# Antibody edits at the surface of a MaoC-like domain

The surface covered by the binder comprised the N-terminal strand of the target, part of another strand and a polar loop near the C-terminus. The target was a MaoC-like domain-containing protein from Lactobacillales, possibly a single domain of it, and the binder was an antibody Fv. All structures and binding effects described here were computed, and none was measured.

Target sequence: MKIYKQINERDLVNYLKISYDTNPLHSLEQPIIPGNLLLYLLEKMYQKTYQEQLTYLKVTFFSPAVLQEILCFDFNQKTFQINDTNQKMILKGVWNK

Starting design: VH: QVQLQESGPGLVEPSGTLSLTCAVSGGSISDGNKWTWVRQTPGTGLEWIGEISSSGSTDYNPSLKSRVTISVDKSKNQFSLKLSSVIAADTAAYYCARLRPSRLYLDYWGQGTLVTVSS VL: DIQMTQSPSSLSASVGDRVSITCRASQNVGELLNWYQQKPGKAPKLLINAATDLGSGVPSRVSGSGSGTDFTLTISSLQSEDFATYYCQQAMFQPPTFGQGTKVEIK

This is the structural model for those sequences.
Amino acid sequence: MKIYKQINERDLVNYLKISYDTNPLHSLEQPIIPGNLLLYLLEKMYQKTYQEQLTYLKVTFFSPAVLQEILCFDFNQKTFQINDTNQKMILKGVWNK
Amino acid sequence: QVQLQESGPGLVEPSGTLSLTCAVSGGSISDGNKWTWVRQTPGTGLEWIGEISSSGSTDYNPSLKSRVTISVDKSKNQFSLKLSSVIAADTAAYYCARLRPSRLYLDYWGQGTLVTVSS
Amino acid sequence: DIQMTQSPSSLSASVGDRVSITCRASQNVGELLNWYQQKPGKAPKLLINAATDLGSGVPSRVSGSGSGTDFTLTISSLQSEDFATYYCQQAMFQPPTFGQGTKVEIK
């Protein structure tokens, strides 16, 4: 399953309010998207696609993603990864059910 | 500016292999864009076949994935489509196009070539 | 796969008319929606990307609007060169999918 999504300023602001994340990297002129926001979106996409819950996941982060980038959310029932549209790896990992 | 042109046989026998090449001129195939095949029939309309990056990374329509191979030849500034085990339903106009990754749209298209599957 | 449904399937209009074509996605596709124009015997031509952004060389009488599931292509003053078939295409879900087309005929 591949889903493309651009994370806008509203998505980031809403996440920061809910999470109480005060990391200054997320408040820059070109904010870095919190890794936990990306994982939250992956979990929501997984649940909508497969209609099952996850217990936890194992993730490896490679490169930061910044606001307004279109990201490719590529996942199945075993593994996941996020790239930009130029194949730069942002993160990858495996699901635990 | 950038121009794309399809070439290849217009007639293919059933169970044979459809083989097309897209020549890119006025620009480099290694310019950071992706290169796409789309086909069109009255029955199925426009259908995305797949795409390739200049590094050779591919994505295919799941409905065709078992029969499709897209390749890139950077030295010739070309990319290609092979569709194996063709049937009458594969009769279509075939287009090559350039995918702009920034917003995921096809900005330049070739003129198209009709491929007919018949004995 | 995401189904893209265009309305109407065809229409006839006069030069100078305002024309609107709708496109509905079976799921939320955000703003990743493109519009293409195709004239008989020609390849499709990009008109709109990202729901609202005009392609290069596209006249300002053409505009796009919408987000999520409902999108509209509008031609504010139809010209004779606008006789064509128009296709929407979602780019959020792979495979990208196209609407069935809307044929615009000029009287």

Residues are numbered sequentially along each chain, not by an antibody scheme. Binder residues carry the label VH or VL, and unlabelled residues belong to the target.

In the starting model, VL Met92 and VL Gln94 formed backbone hydrogen bonds with Tyr4 and Lys2, respectively. VL Leu32 and VH Leu104 lay against Tyr4, and VH Asp59 formed a salt bridge with Lys2. At the polar loop, VH Pro101 engaged Thr85 and VH Ser57 hydrogen-bonded to Gln87. Each trial was made from and compared with the best design so far, called the baseline.

## The polar loop and the strand backbone

Trial 1 combined VH G32K in CDR-H1 with VH P101T in CDR-H3, and predicted binding was stronger. The lysine rested against Asn86, which the glycine had only grazed. The threonine kept the proline's packing and backbone hydrogen bond with Thr85 and added a hydrogen bond to Asn86. Fuller engagement of Asn86 probably helped, although neither edit could be credited alone. Both entered the baseline.

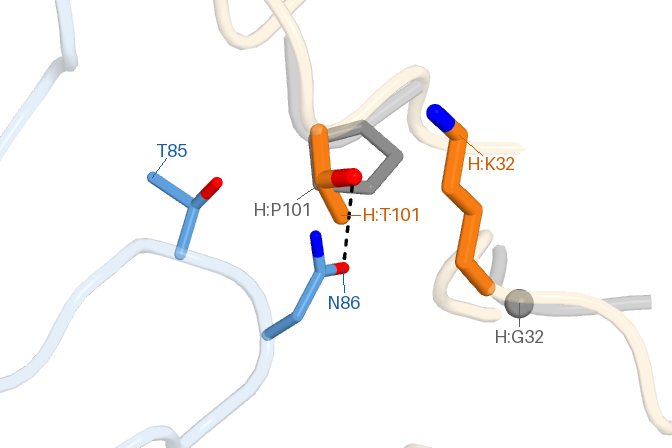
VH G32K and VH P101T beside Thr85 and Asn86, with old side chains in gray, new ones in orange and target residues in blue. In every panel, a dashed line is a polar contact in that particular model; some don't hold up in repeat predictions, and the text doesn't count them.

In trial 2, VL Q94N in CDR-L3 was predicted to weaken binding. Asparagine still lay against Lys2, but the backbone hydrogen bond to that residue disappeared. A side chain shorter by one methylene may have seated the loop less well along the strand, and the glutamine was retained.

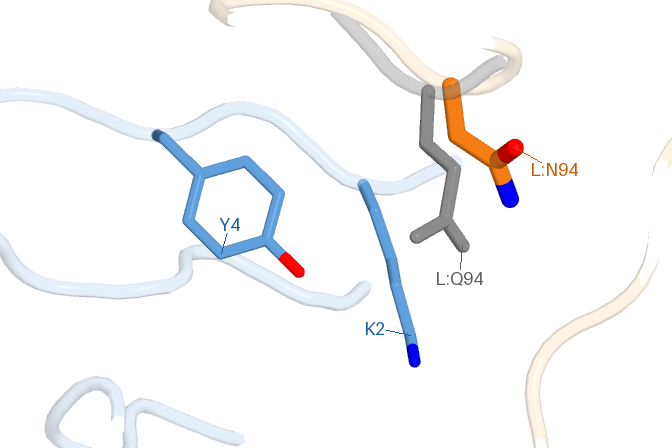
VL Q94N with target Lys2 and Tyr4.

Trial 3 introduced VH S53N in CDR-H2, which was expected to enhance affinity. Serine had only brushed Gln87, whereas the longer amide hydrogen-bonded to Asn86. Nearby, VH Lys32 gained a backbone hydrogen bond to Asn86 and VH Lys34 bonded to the Thr85 backbone, while VH Thr101 lost its Thr85 packing and its Asn86 bond. The rearranged network apparently suited the polar loop better, and the edit was carried forward.

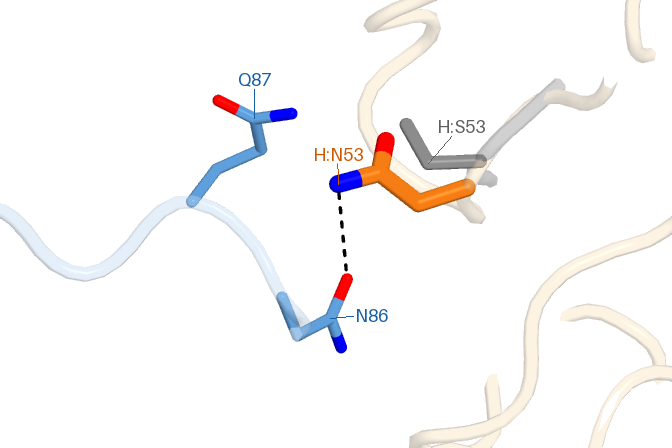
VH S53N with target Asn86 and Gln87.

The trial 4 variant, with VH T101I and VL Q94N, was expected to be a weaker binder. Isoleucine preserved the backbone bond to Thr85 and leaned on Asn86, but VH Lys32 lost its bond to Asn86. VL Asn94 kept both Lys2 contacts this time, so the shorter amide did not always break the backbone pairing. Because VL Q94N had been unfavorable alone, the isoleucine's share was unclear. Neither edit was kept.

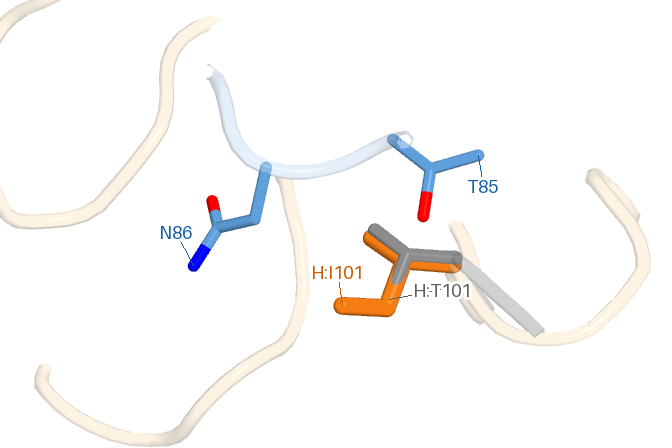
VH T101I with target Thr85 and Asn86.

## The Gln87 rim, Lys2 and the hydrophobic contacts

Trial 5 paired VH S57L in CDR-H2 with VL F93E in CDR-L3, and predicted binding was much weaker. Leucine settled against Gln87, which the serine by then scarcely reached. Glutamate abandoned the phenylalanine's contact with Ile3 and lay against Met1. At the polar loop, VH Lys32, VH Lys34 and VH Asn53 lost their hydrogen bonds, although VH Thr101 regained its earlier contacts. Placing a charge beside nonpolar Ile3 was a plausible cause, but it was not isolated. Both edits were dropped.

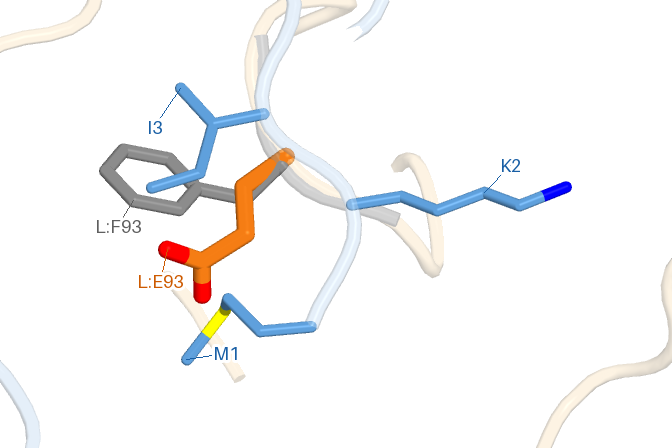
VL F93E with target Met1, Lys2 and Ile3.

In trial 6, VH K32H and VH L104S were predicted to diminish binding sharply. In the baseline, VH Lys32 bonded to Asn86, and VH Leu104 in CDR-H3 covered Tyr4 and Thr85. The variant could not be placed reliably, so its contacts were unknown, and it was discarded. A small polar serine would probably be a poor substitute for leucine against an aromatic ring.

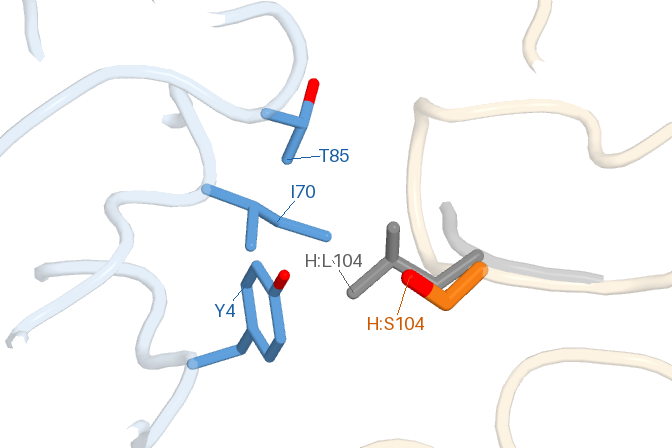
VH L104S, overlaid on the earlier design's pose, with target Tyr4, Ile70 and Thr85.

Trial 7 tested VH S57N alone, and predicted binding was essentially unchanged. Asparagine made fuller contact with Gln87 than serine had, but that contact seemed to contribute little. The baseline kept serine.

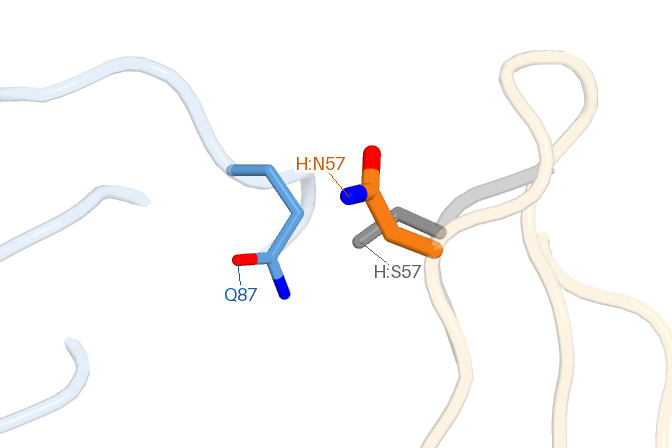
VH S57N with target Gln87.

Trial 8 combined VH D59N in CDR-H2 with VH T101I and was expected to reduce affinity. The neutral amide lost the aspartate's salt bridge and packing with Lys2, leaving only glancing contacts. Isoleucine again met Asn86 while VH Lys32 lost its bond there, and VH Lys34 gained a hydrogen bond to Gln87. The lost charge pair was a likely contributor, though the two effects could not be separated. Neither edit was adopted.

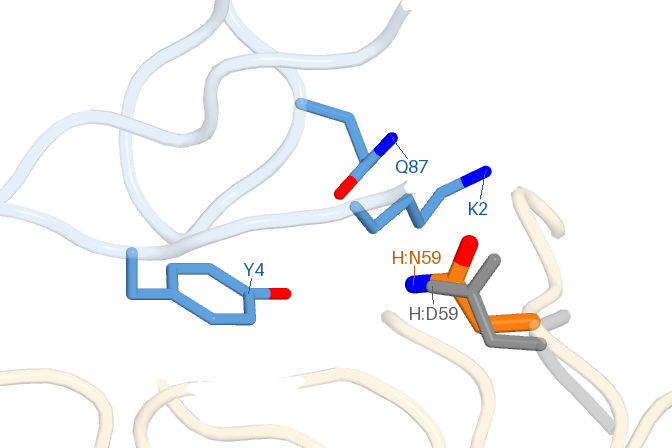
VH D59N with target Lys2, Tyr4 and Gln87.

With VH S57R and VH L104P, the trial 9 design was expected to be a far weaker binder. No dependable bound arrangement emerged, and the baseline stood. Proline may have removed the leucine's contacts with Tyr4 and Thr85 while constraining the CDR-H3 backbone. The effect of an arginine near Gln87 remained unknown.

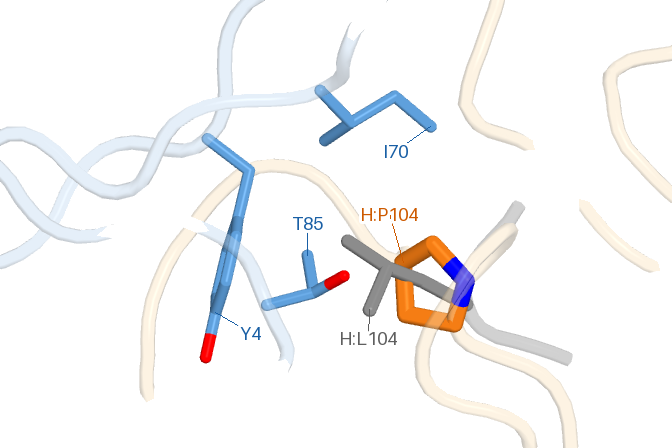
VH L104P with target Tyr4, Ile70 and Thr85.

In trial 10, VH S57T and VL M92G left predicted affinity about level. Threonine added contact with Gln87. Glycine gave up the methionine's packing against Ile3 but kept the backbone bond to Tyr4, and VL Gln94 gained contact with Tyr4. Either the methionine side chain mattered little or the new contacts offset its loss. The edits were not carried forward.

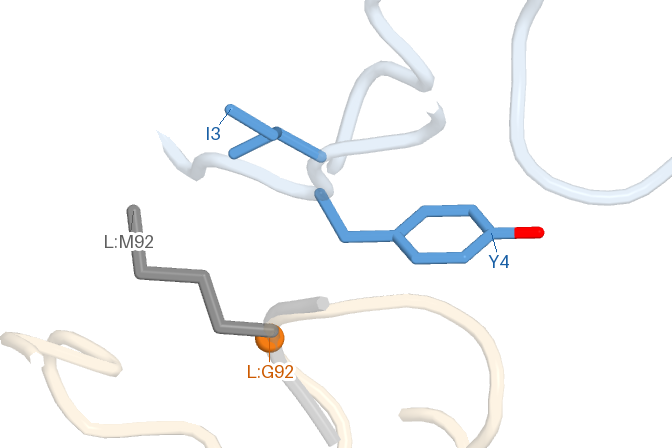
VL M92G with target Ile3 and Tyr4.

Trial 11 introduced VH S57F and, in CDR-L3, VL A91N, with no appreciable change in predicted binding. The aromatic ring lay against Gln87, while the asparagine stayed at the fringe of Tyr4, as alanine had. Added contact with Gln87 again brought no evident benefit, and the baseline was retained.

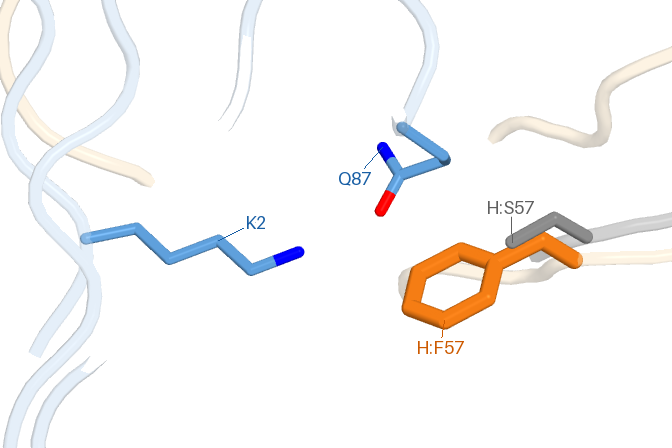
VH S57F with target Lys2 and Gln87.

## Thr85 and Ile3

Trial 12 joined VH K34L in CDR-H1 with VH T101A and was predicted to weaken binding greatly. Leucine, whose side chain cannot donate a hydrogen bond, lost the lysine's bond to the Thr85 backbone and most of its contact with Asn86. Alanine preserved the backbone bond from VH position 101 to Thr85, and VL Gln94 gained contact with Tyr4. This pattern suggested that losing the lysine was the larger cost. Both edits were rejected.

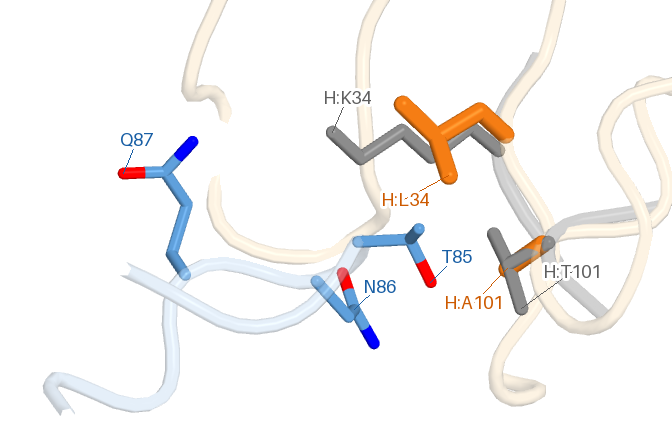
VH K34L and VH T101A with target Thr85, Asn86 and Gln87.

After VL F93Y in trial 13, predicted binding was comparable to the baseline. Tyrosine sat against Ile3 as phenylalanine had, suggesting that the ring supplied the contact and the hydroxyl added little. Phenylalanine stayed.

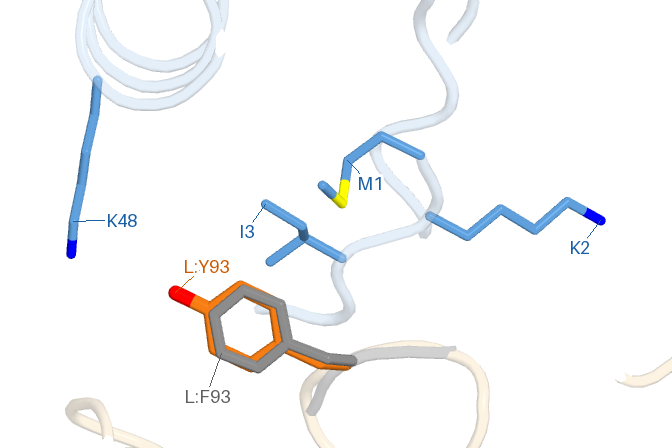
VL F93Y with target Met1, Lys2, Ile3 and Lys48.

In trial 14, VL M92L and VL F93L were expected to reduce affinity severely. Both original side chains had touched Ile3, but the variant yielded no trustworthy model of the complex and was set aside. Hydrophobicity alone appeared insufficient here. Loss of the flat ring or a poor fit of the branched leucines could have been responsible.

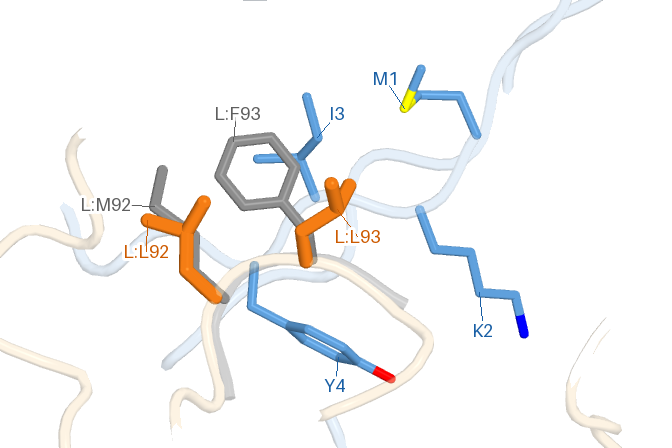
VL M92L and VL F93L with target Met1, Lys2, Ile3 and Tyr4.

## Tyr4 and its surroundings

Trial 15 combined VL G30E in CDR-L1 with VL A91V and was predicted to boost binding. Glycine had made no steady contact, whereas glutamate formed a salt bridge with Lys5. Valine, like alanine, only skimmed Tyr4, and VH Leu104 gained contact with Ile70. The new charge pair was the most direct explanation, although valine may have helped indirectly. Both edits entered the baseline.

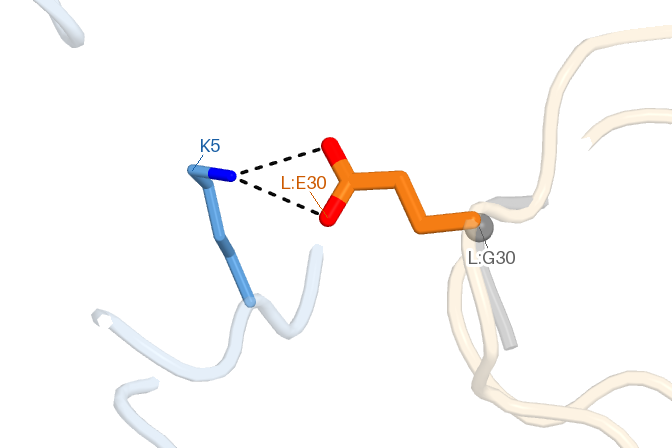
VL G30E with target Lys5.

Trial 16 tested VH L104F, and predicted binding was weaker. Phenylalanine touched Tyr4, Ile70 and Thr85 just as leucine had, while VH Lys34 lost its packing against Asn86. The contacts explained this only in part, but the larger ring may have crowded the site. Leucine was retained.

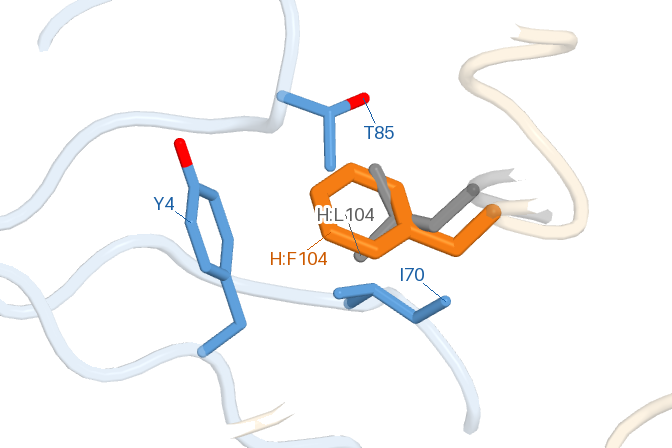
VH L104F with target Tyr4, Ile70 and Thr85.

The trial 17 variant, carrying VH L104S and VL F93Y, was expected to be a much weaker binder. Tyrosine maintained the Ile3 contact, but serine lost the leucine's packing and only grazed Ile70. VH Lys32 and VH Lys34 lost their hold on the polar loop, while VH Asn53 and VH Thr101 gained hydrogen bonds to Gln87 and the Thr85 backbone, respectively. Since VL F93Y had been neutral on an earlier baseline, the serine was the probable cause. Neither edit was kept.

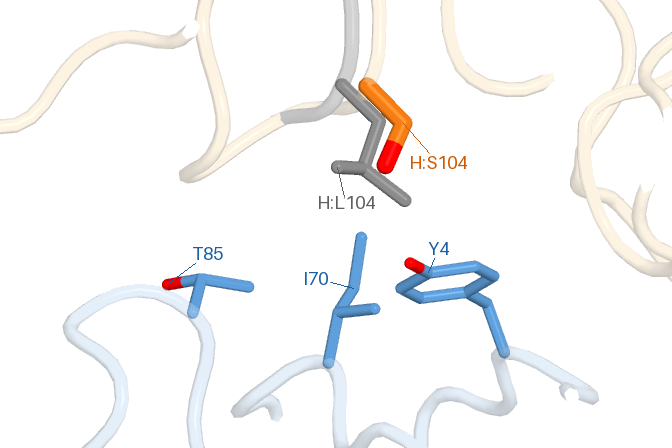
VH L104S with target Tyr4, Ile70 and Thr85.

## The interface as a whole

The best design came from trial 15 and carried VH G32K, VH S53N, VH P101T, VL G30E and VL A91V. Its predicted binding was much stronger than that of the starting design. Its interface was modelled with confidence and also included a salt bridge between VL Glu31 and Arg10 on a target helix.

Final design: VH: QVQLQESGPGLVEPSGTLSLTCAVSGGSISDKNKWTWVRQTPGTGLEWIGEINSSGSTDYNPSLKSRVTISVDKSKNQFSLKLSSVIAADTAAYYCARLRTSRLYLDYWGQGTLVTVSS VL: DIQMTQSPSSLSASVGDRVSITCRASQNVEELLNWYQQKPGKAPKLLINAATDLGSGVPSRVSGSGSGTDFTLTISSLQSEDFATYYCQQVMFQPPTFGQGTKVEIK

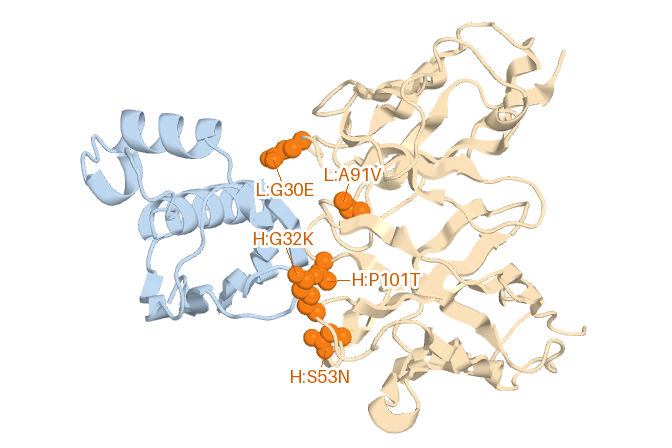
The final complex, with the target in pale blue, the binder in pale orange and side chains that differ from the start as orange spheres.

The predictions favored a medium-sized aliphatic side chain at VH position 104, where leucine fitted among Tyr4, Ile70 and Thr85. Along the N-terminal strand, they favored an aromatic ring at VL position 93 against Ile3 and backbone pairing through VL positions 92 and 94, with glutamine at the latter. Acidic residues at VH position 59 and VL positions 30 and 31 matched Lys2, Lys5 and Arg10, although the last pair was never varied. Thr85 and Asn86 were best served by the hydrogen-bonding set of VH Lys32, VH Lys34, VH Asn53 and VH Thr101. Larger side chains at VH position 57 offered no evident gain.

The predictions disfavored phenylalanine at VH position 104 and asparagine at VL position 94, each tested alone. With the lesser certainty of paired edits, they also argued against serine or proline at VH position 104, a nonaromatic residue at VL position 93, neutralizing VH Asp59 and making VH Lys34 nonpolar.